The target was a bacterial DUF5069 domain-containing protein.

Target sequence: MIPLVSSLCYGPLGMCQLPRTWWKVSLNASGRLADDYPEATGGLDSMVLDRLGLDKARALAHIHEHRSDYLTFEAWVIEQVGAPAADLRDEWNGFIADRVHKQEKIDDIYGTLDFSRDAGITSAVILNQLEDWHFWYERDLTGNELDSWRGRVVPLVSTLDYGPLGVCQLPRTWHKVLLEAAGLLHADYPGLGGGLDKRVVVDVLGLDRDEVNDHLNAARPSYMRFETWVRERIGHRDVSGAIVEWNEFVRTREHGSAEKRADIHNNLGRPDDGSLPTSATVLNQIEDWHFAHGALQSVS

Starting minibinder sequence: SLEEEEERLLRDLERKLRRAKRDPEAFKEAFPETYLEAIRFALEHYPPEERDSFLDKYERVRERIYKEVKELRR

The two are predicted to dock like this:
């Protein structure tokens, strides 16, 4: 399985990359990590553990032995090394966000993707996300284990993720509809119906929801081909202002009801005591990781 | 009042969408334009936890007109 938790994701500890490293190690502990994705042999996985002052071998052994969900793993990290100072966290998160690939790696990713180099994307995290989505599209939708995963795949492409068009949510909507079309989408997750999926398609981009849904089901495109199709449908219309405001809304979104927040905390098995973030998008990511971990355990 | 400003905005956005509904190209442009006005209003005037409730009101206005446009194109 391709690890789809982004390097930009973070939990209550606030450390980018840590959820992705946890997810990769969890997949490998179940024998499901794709062979060309290393389990913390170097790169950002080793670097986030080093930044925390956590022994890599010990962290990996802990996840392999206990198969902890993310919040339990994060609590264990805090027990081992304490919470990071705010400036250490902010410097690390800035490093992740600003990371740029060397030109050779950029060229390799563009060559793997059916994608014009004129797009000018050099961000290591963005290019790695696009590459992950491409390999997921090629490998995980057609695997021999589809029957064991029927109705069990949690969409791990986040609301905060975006492709070259720069619009949050759109990759998650694409990912969910393709999972639904394959019979894989977890039963608690709707496809393209309402909510943020409909808002991004209809309100932000000015597209017909039924046309988008029909295209995704009929063509089953890669993300880059889907985004090309979206750009053609936008045509000459200027949606850039709507995208900017939409991304701000999504990034700052909070759940409006105590009942909704209580439901999320109940699903996580955690009290609403201020220990979890108030962001709706971050809470939804943490909930996704919890359900994905549960699905992984049930299949394994 | 903020309630009165909200009502005026939603009526204005409805009027803009209705004006465009007979021209498919004008209508496609009106969606992002009216949404931009709606989401700017939400970001400016409401705390984060109240913004979904306001955007739901906009969505109900938009959906009513969108259904009318689809019926015109039959």
């Amino acid at each position: 399985m391709i690890p789809l938790v982004s390097s930009l994701c973070y939990g209550p500890l606030g450390m980018c990359q840590l959820p992705r490293t946890w997810w990769k190690v969890s997949l490998n502990a179940s024998g499901r990590l794709a062979d060309d994705y290393p389990e913390a042999t170097g790169g950002l996985d080793s670097m986030v553990l080093d930044r925390l002052g956590l022994d890599k071998a010990r962290a990996l052994a802990h996840i392999h032995e206990h198969r902890s969900d993310y919040l339990t793993f994060e609590a264990w990290v805090i027990e081992q090394v304490g919470a990071p100072a705010a400036d250490l966290r902010d410097e690390w998160n800035g490093f992740i966000a600003d990371r740029v690939h060397k030109q050779e790696k950029i060229d390799d990713i563009y060559g793997t993707l059916d994608f014009s180099r004129d797009a000018g994307i050099t961000s290591a995290v963005i290019l790695n996300q696009l590459e992950d989505w491409h390999f997921w599209y090629e490998r995980d939708l057609t695997g021999n284990e589809l029957d064991s995963w029927r109705g069990r795949v949690v969409p791990l492409v986040s609301t905060l993720d975006y492709g070259p068009l720069g619009v949050c949510q759109l990759p998650r909507t694409w990912h969910k509809v393709l999972l639904e079309a394959a019979g894989l989408l977890h039963a608690d997750y709707p496809g393209l119906g309402g909510g943020l999926d409909k808002r991004v398609v209809v309100d932000v981009l000015g597209l017909d929801r039924d046309e988008v849904n029909d295209h995704l089901n009929a063509a089953r495109p890669s993300y880059m081909r889907f985004e090309t199709w979206v750009r053609e449908r936008i045509g000459h219309r200027d949606v850039s202002g709507a995208i900017v405001e939409w991304n701000e809304f999504v990034r700052t979104r909070e759940h409006g009801s105590a009942e909704k927040r209580a439901d999320i905390h109940n699903n996580l098995g955690r009290p609403d005591d201020g220990s979890l973030p108030t962001s709706a998008t971050v809470l939804n990511q943490i909930e996704d990781w919890h359900f994905a971990h549960g699905a992984l355990q049930s299949v394994s | 009042s903020l309630e009165e400003e909200e009502e005026r905005l939603l009526r204005d956005l409805e009027r803009k969408l209705r004006r465009a509904k007979r021209d498919p190209e004008a209508f496609k442009e009106a969606f992002p334009e009216t949404y931009l006005e709606a989401i700017r209003f939400a970001l400016e005037h409401y705390p984060p936890e109240e913004r979904d409730s306001f955007l739901d009101k906009y969505e109900r206005v938009r959906e009513r007109i969108y259904k009318e446009v689809k019926e015109l194109r039959r």

All structures and changes in binding were computed by a model, not measured.

The first candidate carried Y35F, in helix 2 of the binder, where the tyrosine lay against target residues D203, V204 and W246. According to the structural model, the edit increased binding. The phenylalanine kept the same neighbours, and binder L55 gained a contact with target R199. Losing the hydroxyl probably spared the cost of partly burying a polar group while preserving the ring's fit. This design became the parent, the best so far and the base for further edits.

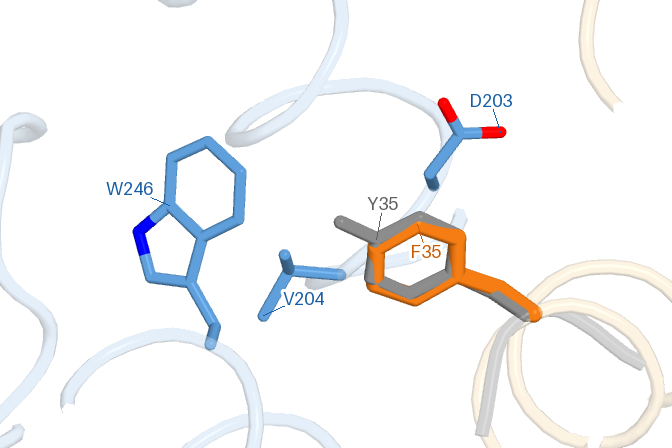
Y35F is shown with the old side chain in gray, the new one in orange, and target D203, V204 and W246 in blue. The close-ups each come from a single predicted structure, whose polar contacts are dashed; the text counts only contacts that most of the models share.

The next candidate combined K28A/E49K. Binder K28, in helix 2, grazed target R237, while E49, in helix 3, sat near the similarly charged target E254. After these edits, the binder was predicted to hold the target more tightly than the parent did. A28 still grazed R237, and K49 brushed the target loop at E254, H255 and G256. Relief of charge repulsion at either site could explain the gain, though neither edit was tested alone. Both were carried forward.

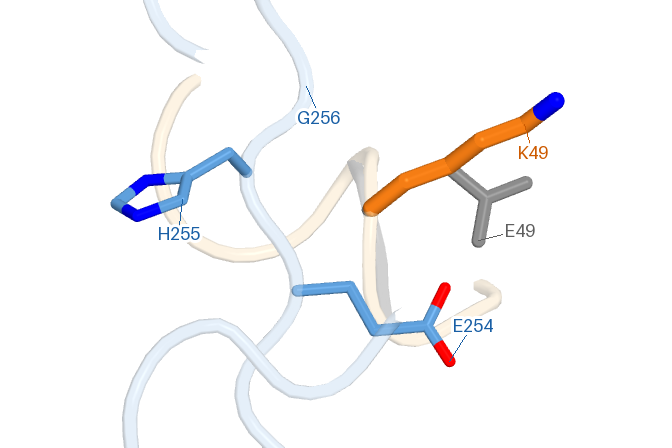
E49K is shown beside target E254, H255 and G256.

E63D shortened a helix 3 side chain that formed a salt bridge with target K198. The predicted change in binding was essentially none. The aspartate kept the bridge, while binder L36 lost contact with target G241. The flexible lysine could apparently reach an acid of either length. The parent stayed as it was.

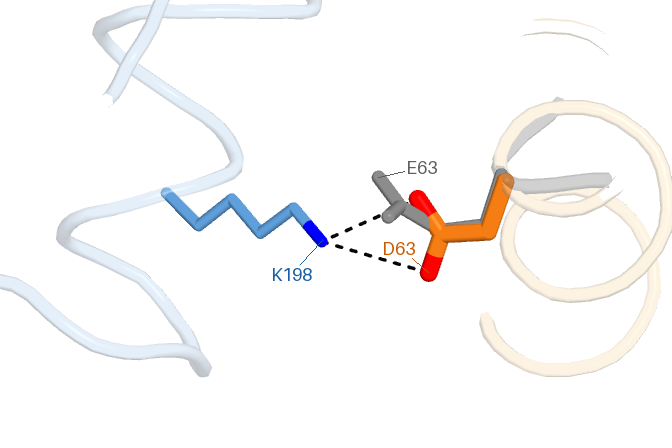
E63D is shown with target K198.

F35Y returned the hydroxyl to the binder ring, which in this parent rested on target D203 and V204. Engineered into the parent, the edit loosened modelled binding. The tyrosine touched both residues and also target W246, so lost contacts did not explain the result. It agreed with the first candidate in suggesting that a hydroxyl was unwelcome here, and F35 was retained.

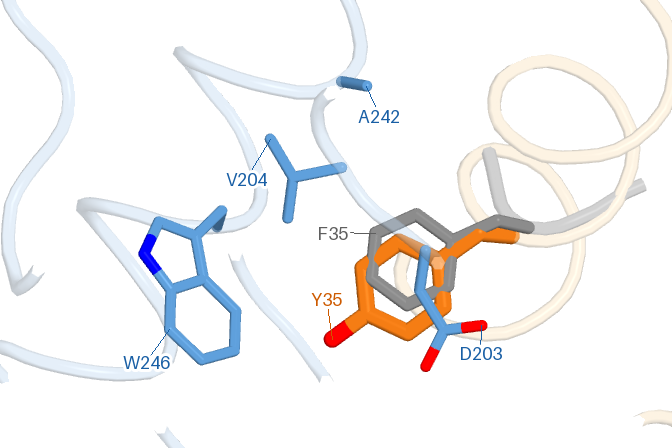
F35Y is shown among target D203, V204, A242 and W246.

F35I replaced the same ring, against target D203 and V204, with a branched aliphatic side chain. In the prediction, this variant looked like a far worse binder than the parent. The isoleucine reached only D203, and binder I39 and D52 both lost contact with target F249. Hydrophobicity alone seemed insufficient: the shorter side chain probably could not fill the ring's space, unsettling nearby packing. The edit was dropped.

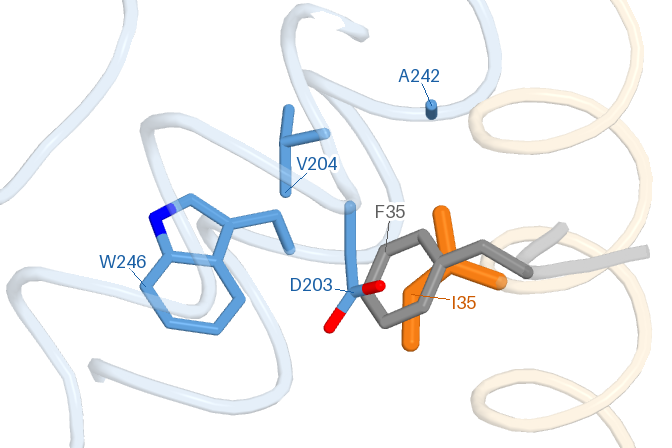
F35I is shown among target D203, V204, A242 and W246.

R62K changed a helix 3 arginine that leaned on target V202 and formed a salt bridge with D203, close to the positive K198. According to the model, it decreased binding. The lysine still touched and paired with D203 but no longer met V202 or sat near K198. Since the charge was unchanged, arginine's reach and broad, flat end group were probably what mattered. R62 stayed.

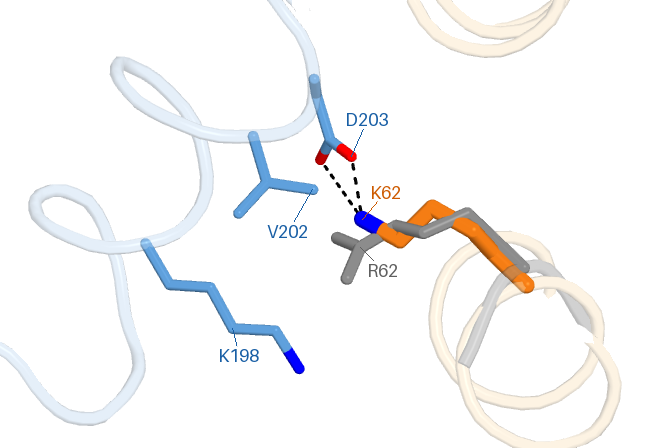
R62K is shown with target K198, V202 and D203.

K49T/D56W altered two helix 3 positions: K49 skimmed target E254, H255 and G256, and D56 formed a salt bridge with target R199. After these edits, the binder was expected to grip more loosely than the parent. T49 kept the faint loop contacts, W56 only grazed R199, and binder E59 now sat near the negative target D203. Trading a salt bridge for a poorly engaged ring was a plausible cause, although the loss of charge at 49 could have contributed. Neither edit was kept.

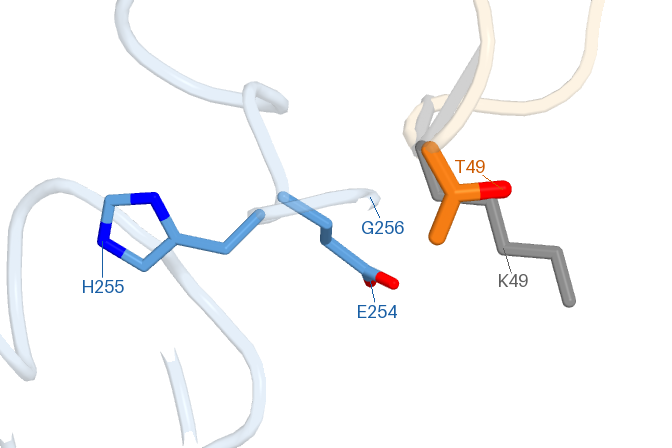
K49T is shown beside target E254, H255 and G256.

F35R put a charged side chain where the binder's phenylalanine met target D203 and V204. The computed change in binding was a large decrease. The model could not place this binder on the target reliably, so there were no new contacts to interpret. Despite the nearby acid D203, the site probably needed a nonpolar ring and could not accommodate a buried charge. The parent was unchanged.

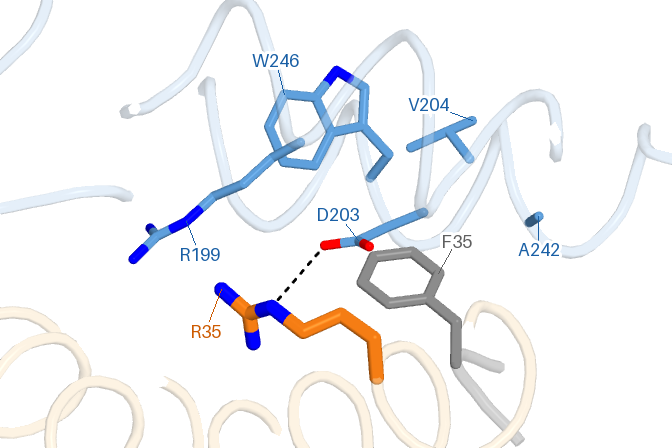
F35R is shown with target R199, D203, V204, A242 and W246.

K70E reversed the charge of a lysine near the end of helix 3 that formed salt bridges with the target loop residues D208 and D210. Built into the parent, the edit weakened predicted binding. The glutamate found no lasting partner on the target, presumably because the acidic loop that had attracted the lysine now repelled its replacement. K70 was retained.

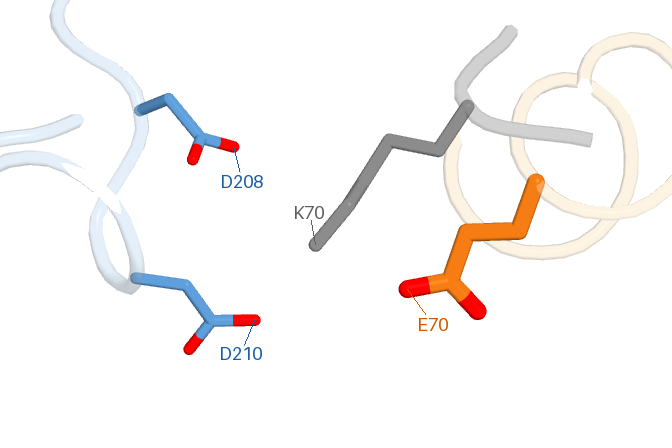
K70E is shown with target D208 and D210.

K49Q/K70G replaced both the binder lysine that brushed target E254, H255 and G256 and the one paired with target D208 and D210. The modelled variant looked like a worse binder than the parent. Q49 remained in light contact with its loop, while G70 made no stable contact. The missing salt bridges were a likely cause, in line with K70E, and glycine may also have weakened the helix. An effect of K49Q could not be excluded, and both edits were discarded.

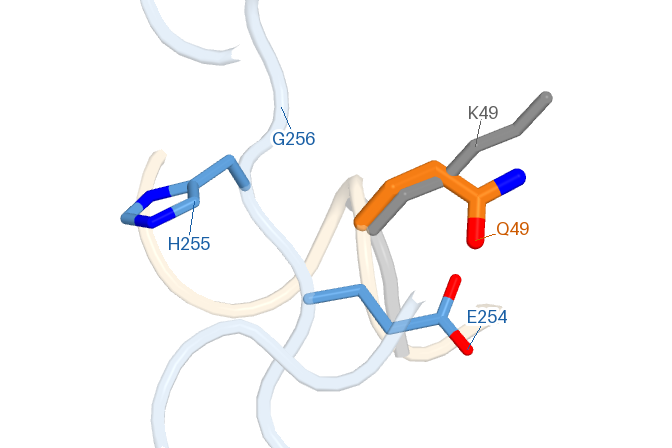
K49Q is shown beside target E254, H255 and G256.

F31L exchanged a helix 2 ring that rested on target V202 for a smaller aliphatic side chain. According to the structural model, it increased binding greatly. The leucine lay against both V202 and target G206, and binder Y66 gained a contact with V202. Leucine may have fitted this spot more snugly and let Y66 settle alongside it. F31 had also reached G206 in the starting design, however, so that contact alone was an incomplete explanation. This candidate became the parent.

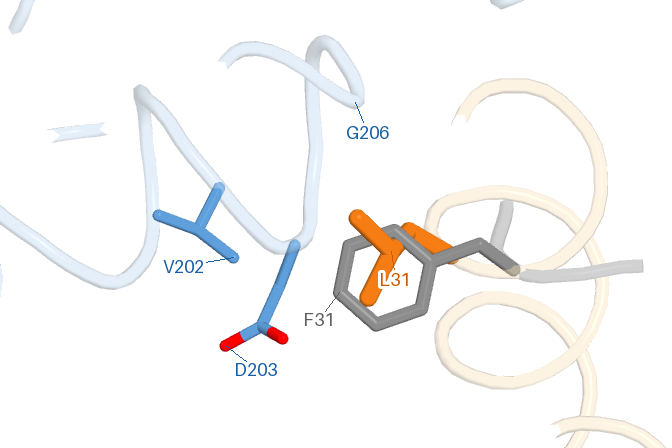
F31L is shown with target V202, D203 and G206.

P48Y/Y58N changed two helix 3 residues: P48 sat against target E254, and Y58 made glancing contact with target D203. After these edits, the binder was predicted to hold on far more loosely than the parent. Y48 touched target T252 as well as E254, whereas N58 had no steady partner. Binder I39 lost target F249, binder R62 lost target V202, and binder L36 gained target A242. Binder E59 also switched its salt bridge from target R199 to K198. Such scattered changes suggested that the helices had shifted, perhaps because the proline shaped the start of helix 3 or Y58 supported the fold. The two effects could not be separated, and neither edit was kept.

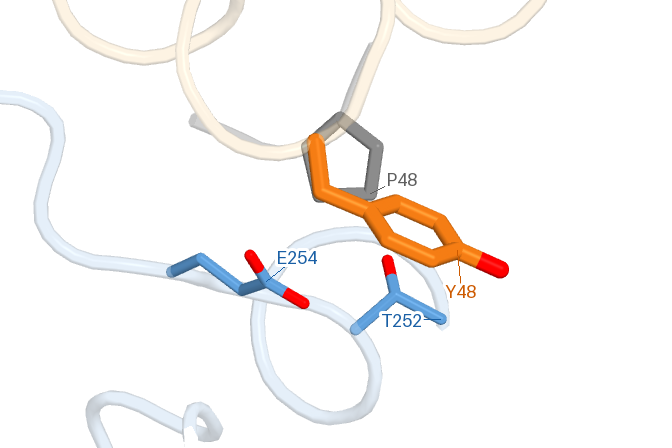
P48Y is shown with target T252 and E254.

I39L moved the branch point of a helix 2 side chain nestled against target E245, W246 and F249. The computed binding showed no real change. The leucine kept all those neighbours, and binder L36 gained a contact with target A242. This patch seemed to accept either of the equally sized hydrophobic residues. The parent kept I39.

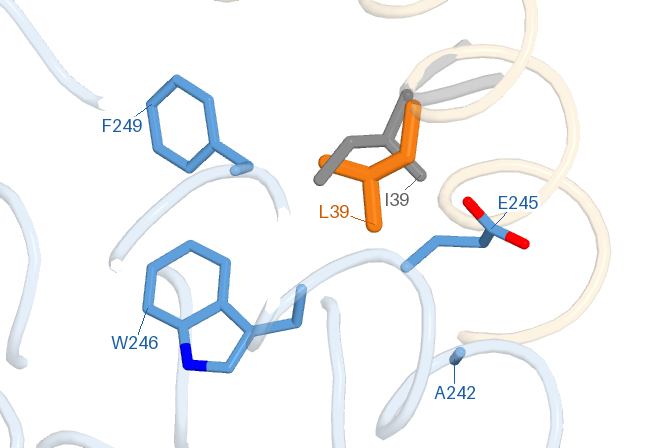
I39L is shown among target A242, E245, W246 and F249.

E59S removed a helix 3 acid that formed a salt bridge with target R199. In the model, the variant looked like neither a better nor a worse binder than the parent. The serine only skimmed target R199 and D203. The bridge was probably dispensable because binder D52 and D56 also paired with R199. E59 stayed.

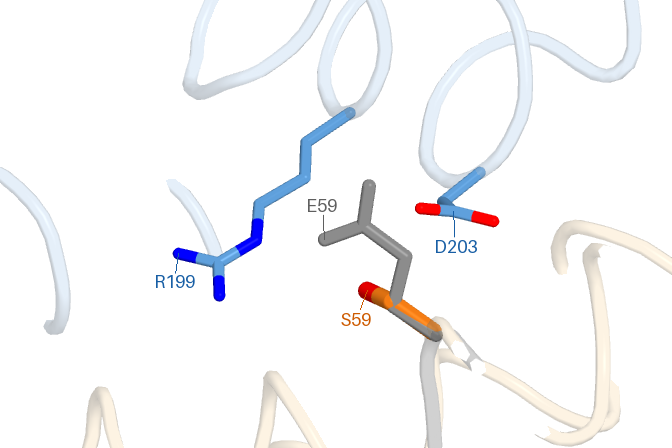
E59S is shown with target R199 and D203.

The best design overall carried K28A/F31L/Y35F/E49K. It had a confidently modelled interface and was predicted to bind far better than the starting design.

Final sequence: SLEEEEERLLRDLERKLRRAKRDPEAFAEALPETFLEAIRFALEHYPPKERDSFLDKYERVRERIYKEVKELRR

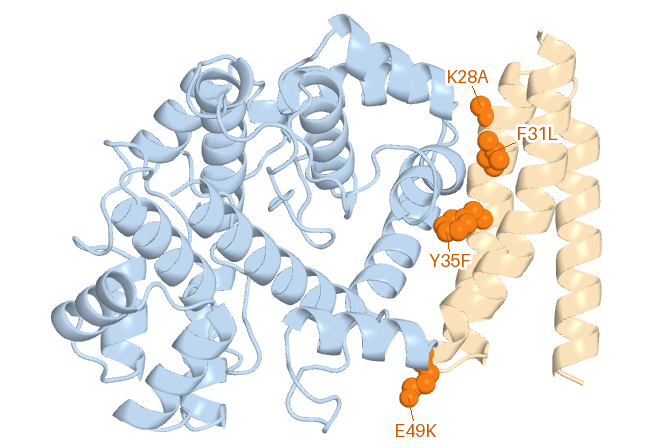
The final complex is shown with the target in pale blue, the binder in pale orange, and the side chains that differ from the start as orange spheres.

Against this target, the predictions favored a closely fitted nonpolar face on binder helix 2. Leucine outperformed phenylalanine at 31, against target V202 and G206. Phenylalanine was preferred at 35, against target D203, V204 and W246, while either isoleucine or leucine served at 39. Binder L36, L43 and L55 extended the packing toward target E245 and F249, but were never varied.

On helix 3, the predictions favored charges complementary to the target: arginine at 62 for target D203, lysine at 70 for target D208 and D210, and probably aspartate at 56 for target R199. Either acid served at 63, opposite target K198, and the acid at 59 was expendable. Removing the like charges at binder positions 28 and 49 helped as a pair. The changes to avoid, on this modelled evidence, were tyrosine and especially isoleucine or arginine at 35, lysine at 62, loss of the positive charge at 70, and the combinations K49T/D56W and P48Y/Y58N.